Client: The target is a bacterial addiction module toxin of the HicA family.

Target sequence: MKSYSSRELIKIIEADGWYFVRAVGDHHQYKHPTKLGKVTITHPVKDVPLGTVRSLFKQAKLPIPQ

Starting nanobody, numbered sequentially along the chain: EVQLLESGGGEVQPGGSLRLSCAASGFTFSSYQMSWYRQAPGKQREWVSTIDSKGNIEYAESVKGRFTISRDNAKNTLYLQMSSLRAEDTAVYYCAKLDASDDDDDDDDNLELYWGQGTLVTVKP

Modelled complex:
Amino acid sequence: MKSYSSRELIKIIEADGWYFVRAVGDHHQYKHPTKLGKVTITHPVKDVPLGTVRSLFKQAKLPIPQ
Amino acid sequence: EVQLLESGGGEVQPGGSLRLSCAASGFTFSSYQMSWYRQAPGKQREWVSTIDSKGNIEYAESVKGRFTISRDNAKNTLYLQMSSLRAEDTAVYYCAKLDASDDDDDDDDNLELYWGQGTLVTVKP
């Protein structure tokens, strides 16, 4: 799995339809029109830890990159 | 019942200006974060701007310096002043209310948004 920035991860979830709702500090919160739950991402982060990347894909209900 | 009614959309030339309004009812308008979103044909709905109950304002990078969000709590109305309009600004614009009060925010809130029906903005080529 390659390294991701928070900006790259935001672009990925936005392409799937997740939209920004609000920020609490550096925690940016997203919702989806048809998927339940929310996605929270710390932004800005240049190099997001690998475990955090995997957790984000799980939250967004997207295939985890290999 | 939460009701949001957008108006002010229309056709405009590149470089032109429009002012959108959103009339709100069914909730204590002054206590809630309000936002504008837009959806261009064939694209996902995207965030444009937010103003919270304390007057803190955020903009998407694509509109910074060109759009101004404001609210009039006495009139229960949200505004978006758009200037220097470009073809890529063509979209249906939606007013949105966040289902969490800034003064009574709960971290377990589901963060549901209530949407208006939208108003069409067309920037001619």

Consultant: Every judgement about binding here comes from a prediction of the interface, so structures and outcomes alike are computed, not measured.

Client: The first design carries Thr50→Pro/Glu58→Leu in the binder's CDR2 and Asp108→Asn in CDR3. None of the old residues touches the target consistently. How does it do?

Consultant: It ranks higher and becomes the running best. Pro50 and Leu58 both settle against the target's Phe20, while Asn108 only grazes its Arg22. The pose shifts: binder Leu113 gains target Val21, and the framework loses contacts with target Gly17 and Tyr19. Surrounding an aromatic ring with nonpolar side chains probably helps, though no single substitution can take the credit.

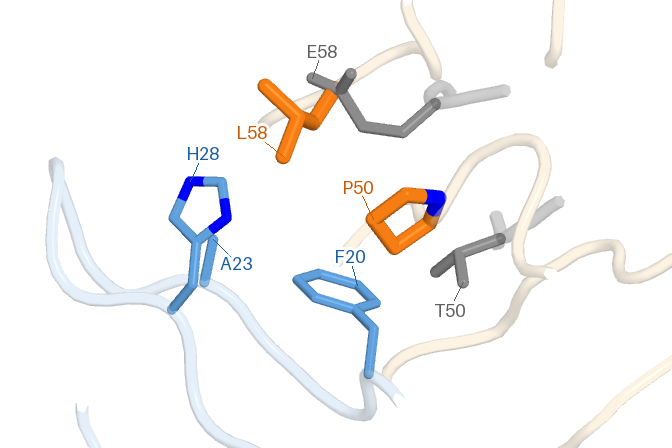
Glu58→Leu/Thr50→Pro with target Phe20, Ala23 and His28, old side chains in gray, new ones in orange and target residues in blue. In every panel, a dashed line is a polar contact in that particular model; the text counts only contacts that most of the models share.

Client: What about Pro50→Thr/Asp52→Asn/Leu58→His, all in CDR2? Pro50 and Leu58 lie against target Phe20, and Asp52 has no regular partner.

Consultant: That ranks far lower. Thr50 merely brushes target Phe20 and Val21, His58 rests on target Ala23 instead, and Asn52 stays free. Binder Asp106 picks up target Val24, but the loss of nonpolar cover around the phenyl ring likely matters more.

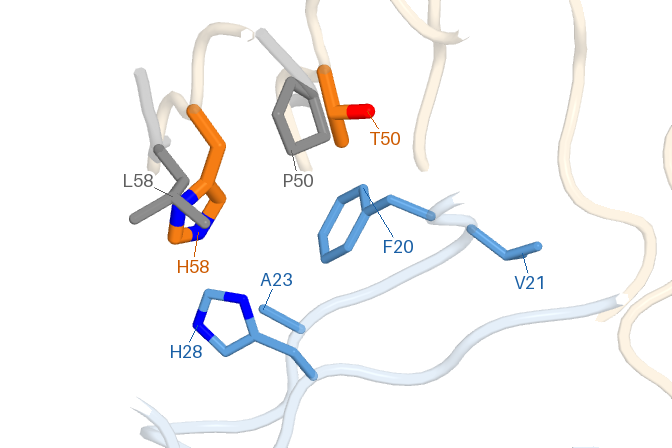
Leu58→His/Pro50→Thr with target Phe20, Val21, Ala23 and His28.

Client: Take Leu58→Tyr/Leu98→Trp/Leu111→Trp. Leu58 meets target Phe20. In CDR3, Leu98 meets target Arg22, and Leu111 sits among target Val21, Gln29, Lys31 and Lys38.

Consultant: The design falls far below the running best, with no reliable pose to read contacts from. Three bulky aromatics may simply not fit where the leucines do.

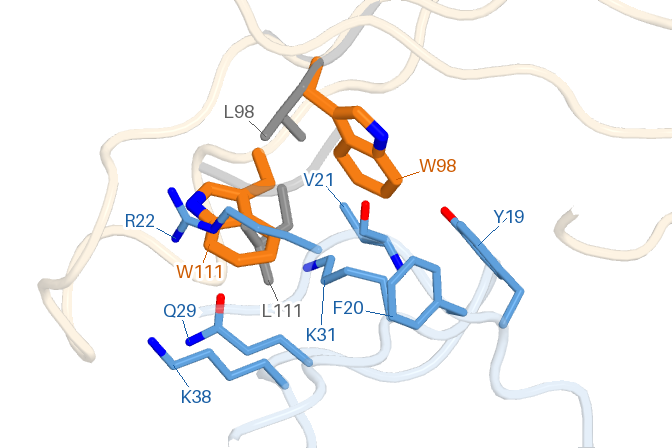
Leu111→Trp/Leu98→Trp with target residues including Val21, Arg22, Gln29 and Lys31.

Client: And Asn108→Val/Leu111→Thr/Glu112→Arg in CDR3? Asn108 grazes target Arg22, Leu111 occupies that same patch, and Glu112 forms a salt bridge with target Lys31.

Consultant: It ranks much lower, and its placement on the target is uncertain. Threonine offers less nonpolar surface than leucine, and arginine would put a positive charge by the target's lysine. Either could hurt.

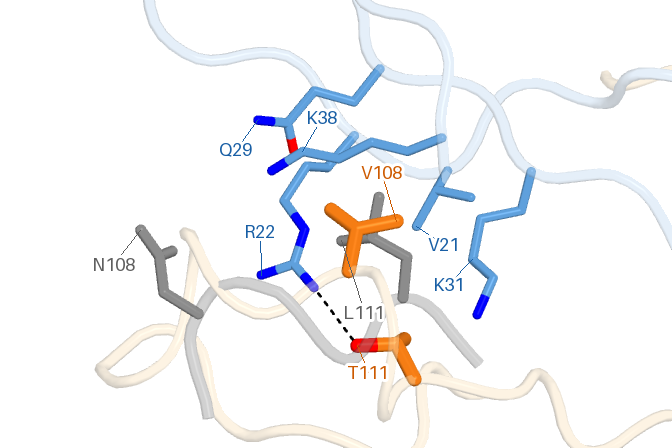
Leu111→Thr/Asn108→Val with target Val21, Arg22, Gln29, Lys31 and Lys38.

Client: Ile57→Thr/Asp106→Glu changes a CDR2 and a CDR3 residue, neither in steady contact. What happens?

Consultant: The ranking is about level, so the running best stays. Glu106 lies against target Val24 and His27, hydrogen-bonds to that histidine, and makes backbone hydrogen bonds with target Gln29 and Lys38. Meanwhile binder Leu111 and Leu113 lose target Val21, and the Glu112 salt bridge goes. The gains and losses may cancel.

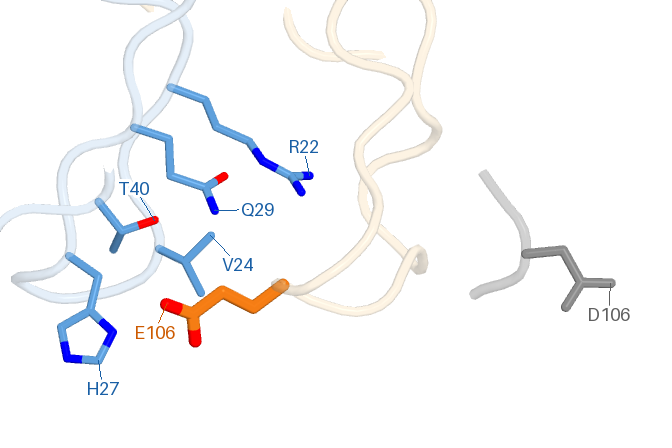
Asp106→Glu with target Arg22, Val24, His27, Gln29 and Thr40.

Client: How does Leu58→Thr/Leu111→Tyr fare? The first leucine covers target Phe20, the second the patch around target Val21 and Lys31.

Consultant: Far lower, and no dependable pose emerges. Threonine may be too short and polar to cover the ring, and tyrosine too large for the patch, but their effects can't be separated.

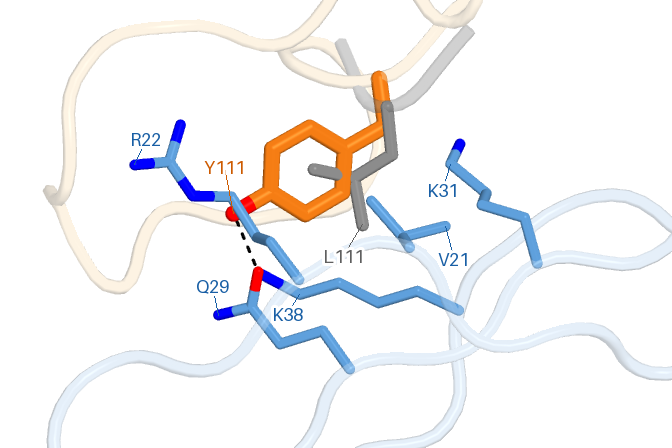
Leu111→Tyr with target Val21, Arg22, Gln29, Lys31 and Lys38.

Client: Then there is Ile57→Thr/Leu98→Phe. Ile57 has no lasting contact, while Leu98 leans on target Arg22.

Consultant: This one drops far down the ranking, without a trustworthy pose. Since Thr57 also appears in the design that ranks level, Phe98 is the likelier cause. A rigid ring may fit poorly beside the target's arginine.

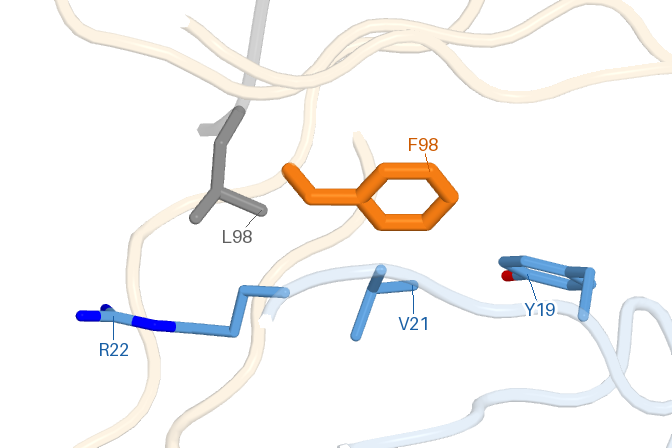
Leu98→Phe with target Tyr19, Val21 and Arg22.

Client: What of Asp102→Gly/Asp106→Glu? Both belong to the run of aspartates in CDR3, and neither holds a contact with the target.

Consultant: It ranks higher, and both substitutions are carried forward. Neither new residue makes a steady contact in this model, and binder Glu112 loses its salt bridge to target Lys31, so the contacts don't explain the gain. Glycine might let a crowded acidic loop bend more easily.

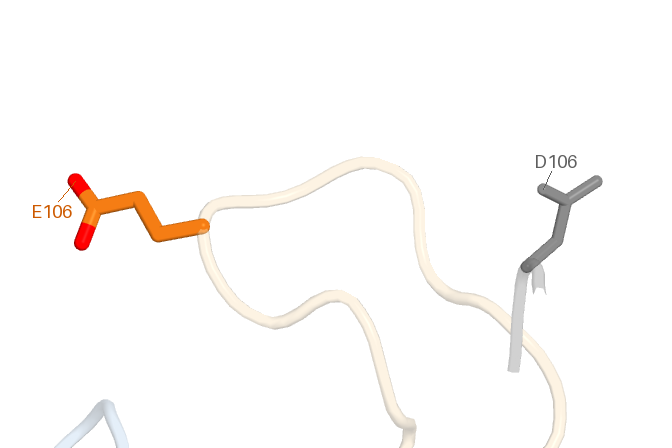
Asp106→Glu, with no target residue near enough to draw.

Client: Consider Gln33→Ser/Asp109→Thr. Gln33, in CDR1, hydrogen-bonds to the backbone of target Val21 and rests against target Arg22. Asp109, in CDR3, just reaches target Lys38.

Consultant: The pair ranks far lower, leaving the binder without a clear placement. Serine is probably too short to make glutamine's hydrogen bond, and removing a negative charge near the lysine may add to the cost.

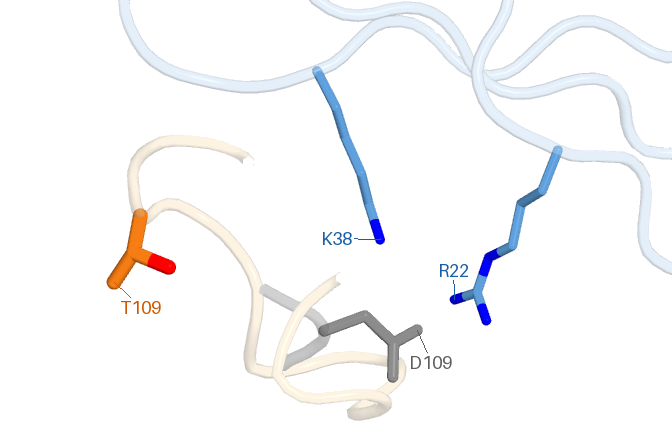
Asp109→Thr with target Arg22 and Lys38.

Client: And Gln33→Arg/Leu98→Asp/Leu113→Arg? Gln33 bonds to target Val21 and, like Leu98, touches target Arg22. Leu113, in CDR3, lies on target Tyr19 and Val21.

Consultant: It lands much lower, with no pose to trust. An aspartate near an arginine can look attractive, but these substitutions put charges where the running best uses close packing and a neutral hydrogen bond. Burying those charges is plausibly costly.

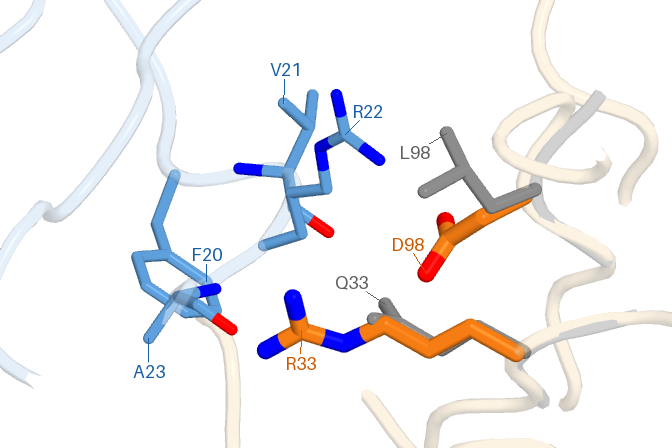
Gln33→Arg/Leu98→Asp with target Phe20, Val21, Arg22 and Ala23.

Client: Where does Pro50→Val/Asp109→Lys/Leu111→Tyr rank? Pro50 touches target Phe20, Asp109 skims target Lys38, and Leu111 contacts target Val21, Gln29 and Lys31.

Consultant: Far below the running best, and its contacts can't be read with confidence. Both designs with Tyr111 fall steeply, which casts suspicion on that ring, although Lys109 could also be repelled by the target's lysines.

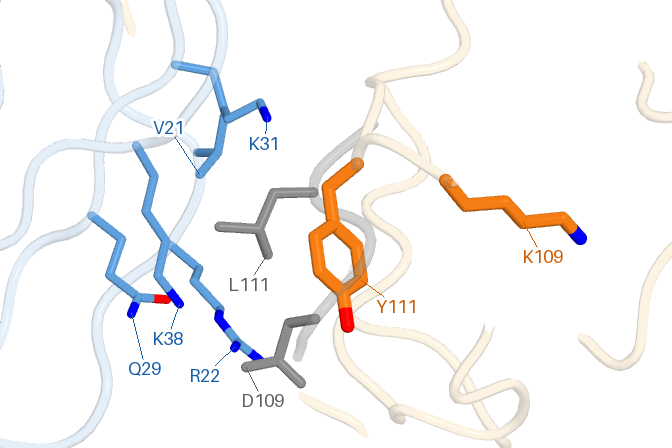
Leu111→Tyr/Asp109→Lys with target Val21, Arg22, Gln29, Lys31 and Lys38.

Client: Asp52→Asn/Ile57→Thr alters two CDR2 residues that have no consistent target partner. What is the result?

Consultant: It ranks higher and takes over as the running best. Neither Asn52 nor Thr57 makes a steady contact, so there is no direct explanation at these positions. Shedding a charge and a nonpolar side chain might influence the CDR2 loop indirectly.

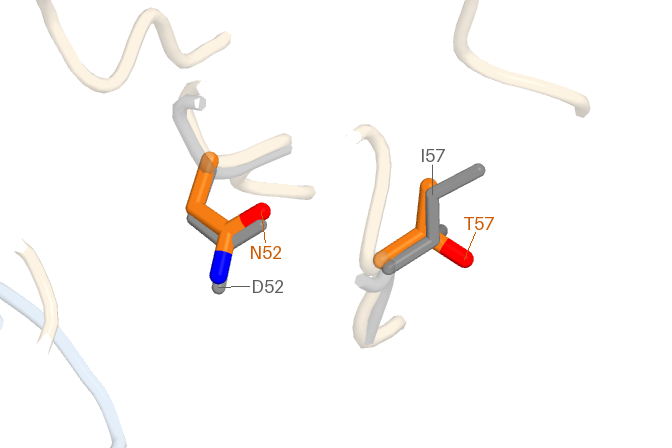
Asp52→Asn/Ile57→Thr, with no target residue near enough to draw.

Client: What about Asn52→Asp/Glu106→Asp? Asn52 is free. In the model of the running best, Glu106 lies on target Val24 and His27, hydrogen-bonds to the histidine, and has backbone hydrogen bonds with target Gln29 and Lys38.

Consultant: That ranks lower. Neither aspartate holds a contact, binder Gly102 and Asp105 lose backbone hydrogen bonds with target Arg22, and Leu111 leaves target Gln29. Aspartate is one methylene shorter than glutamate and may anchor this loop less well, though Asp52 could share the blame.

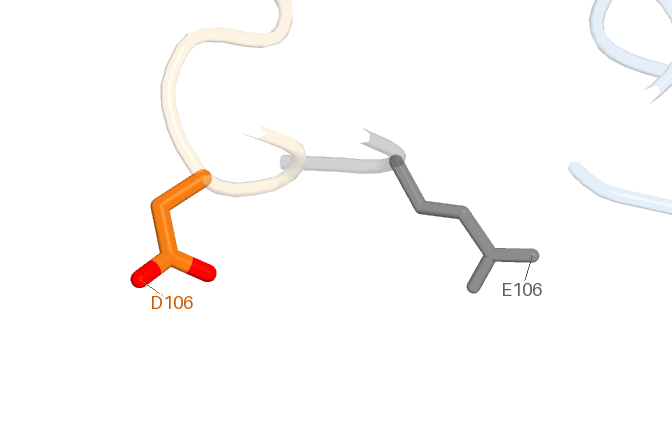
Glu106→Asp, with no target residue near enough to draw.

Client: How about Leu58→Lys/Asp104→Pro? Leu58 covers target Phe20, and Asp104 in CDR3 lightly touches target Arg22 and Val24.

Consultant: It ranks far lower despite several new contacts. Pro104 meets target Val24 and makes a backbone hydrogen bond with target Gln29, binder Tyr37 regains target Tyr19, and Leu111 adds a backbone bond with target Lys31. Lys58 still touches target Phe20, but Pro50 no longer does, and binder Gly102 and Asp103 lose their bonds with target Arg22. A charge beside the ring, a stiffened CDR3, or both may be responsible.

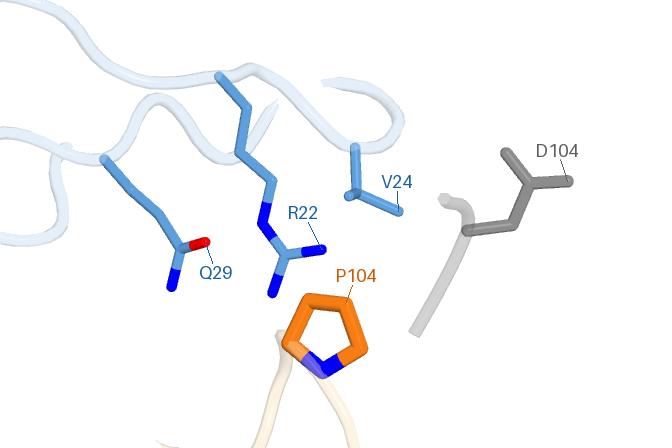
Asp104→Pro with target Arg22, Val24 and Gln29.

Client: Take Leu98→Gln/Leu111→Gln. Leu98 rests on target Arg22, and Leu111 on target Val21, Gln29 and Lys31.

Consultant: The ranking is much lower and the pose unresolved. Glutamine is close to leucine in size, which suggests that at least one site needs nonpolar character as well as fit. Even arginine and lysine have hydrocarbon stems that a leucine can lie along.

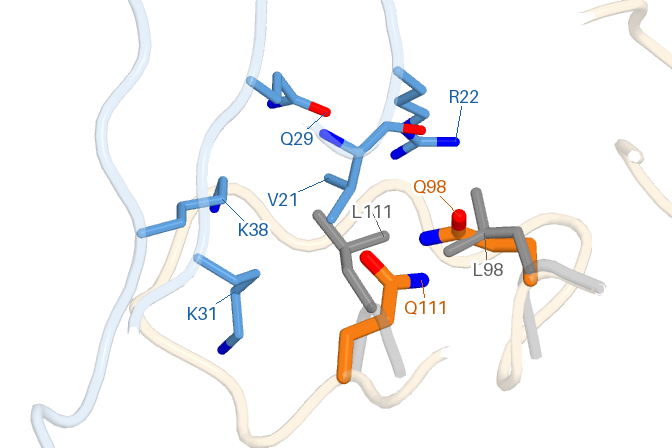
Leu111→Gln/Leu98→Gln with target Val21, Arg22, Gln29, Lys31 and Lys38.

Client: And Gly102→Arg/Glu106→Asp? Gly102 has a backbone hydrogen bond with target Arg22, and Glu106 engages target Val24, His27, Gln29 and Lys38.

Consultant: This design comes out lower. Arg102 keeps the backbone bond, but Asp106 retains only a backbone bond with target Lys38. That again hints that glutamate's reach is useful in this loop, although placing one arginine near another may also count against it.

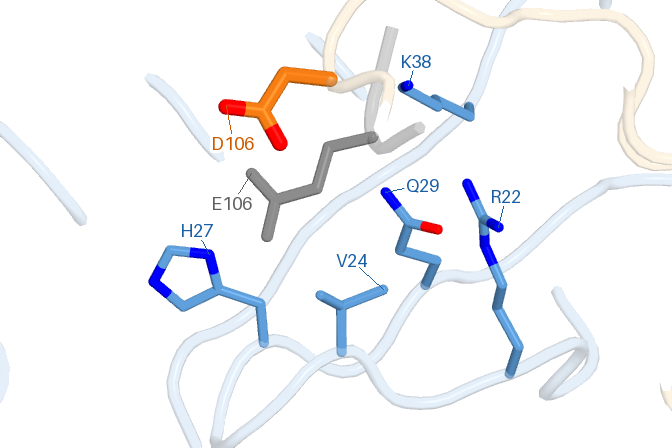
Glu106→Asp with target Arg22, Val24, His27, Gln29 and Lys38.

Client: What does Leu58→Asn/Gly102→Asp/Glu106→Asp do? The old residues contact, respectively, the target's Phe20, its Arg22 and the area around its His27.

Consultant: It ranks far lower, with no convincing pose. An earlier running best has both aspartates, so the polar Asn58 beside the phenyl ring is a reasonable suspect for so steep a fall, perhaps compounded by the loop changes.

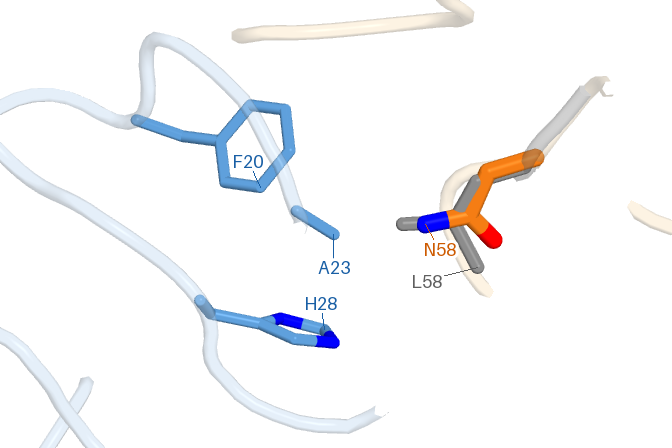
Leu58→Asn with target Phe20, Ala23 and His28.

Client: Where does Leu58→Lys/Asp103→Gly/Asp105→Leu stand? Leu58 sits on target Phe20, and both CDR3 aspartates make backbone hydrogen bonds with target Arg22.

Consultant: Much lower, and the binder can't be placed reliably. Lysine likely suits the ring poorly. Backbone bonds don't require a particular side chain, but replacing the aspartates could reshape the loop and reduce its attraction to the arginine.

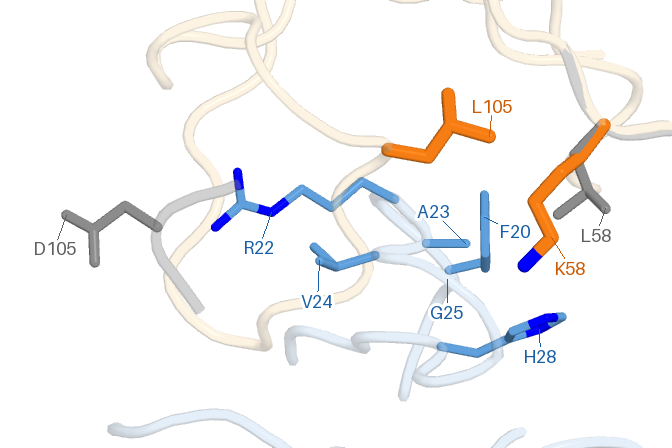
Leu58→Lys/Asp105→Leu with target residues including Phe20, Arg22, Ala23 and Val24.

Client: Which design is best overall?

Consultant: The one carrying Thr50→Pro/Asp52→Asn/Ile57→Thr/Glu58→Leu/Asp102→Gly/Asp106→Glu/Asp108→Asn. It ranks far higher than the start, and its predicted interface is moderately confident.

Its sequence: EVQLLESGGGEVQPGGSLRLSCAASGFTFSSYQMSWYRQAPGKQREWVSPINSKGNTLYAESVKGRFTISRDNAKNTLYLQMSSLRAEDTAVYYCAKLDASGDDDEDNDNLELYWGQGTLVTVKP

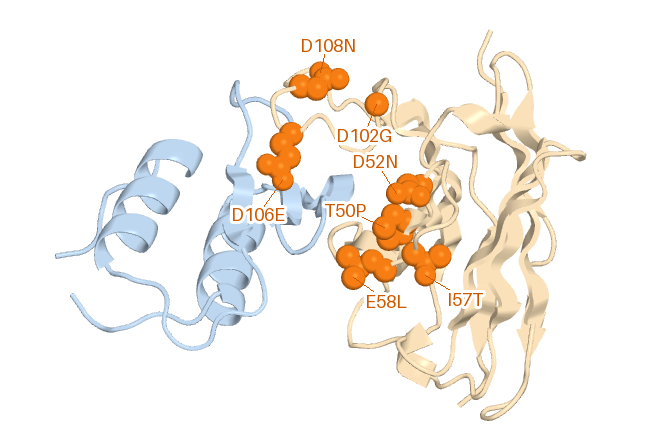
The whole final complex, with the target in pale blue, the binder in pale orange and side chains that differ from the start as orange spheres.

Client: So what does this target want from a binder?

Consultant: The predictions favor nonpolar cover for the target strand running from Tyr19 to Val24. Binder Trp47, Pro50 and Leu58 surround target Phe20. Binder Leu98 lies on target Arg22, Leu111 on target Val21, Gln29 and Lys31, and Leu113 on target Tyr19 and Val21. Binder Gln33 and Tyr37 supply hydrogen bonds to that strand's backbone.

They also favor a largely acidic CDR3 facing the target's basic residues. Binder Gly102, Asp103 and Asp105 make backbone hydrogen bonds with target Arg22, Glu106 reaches target Val24 and His27, and Asp109 forms a salt bridge with target Lys38. Neutral, polar Asn52 and Thr57 are favored as a pair in the binder, for reasons the contacts don't reveal.

The predictions argue against polar, charged or bulky aromatic replacements for binder Leu58, Leu98 and Leu111, since every design that changes one ranks far lower. They also lean against replacing Gln33 or Asp109, or shortening Glu106 in the final loop. Because the substitutions always come in groups, these recurring patterns are firmer than a verdict on any single residue.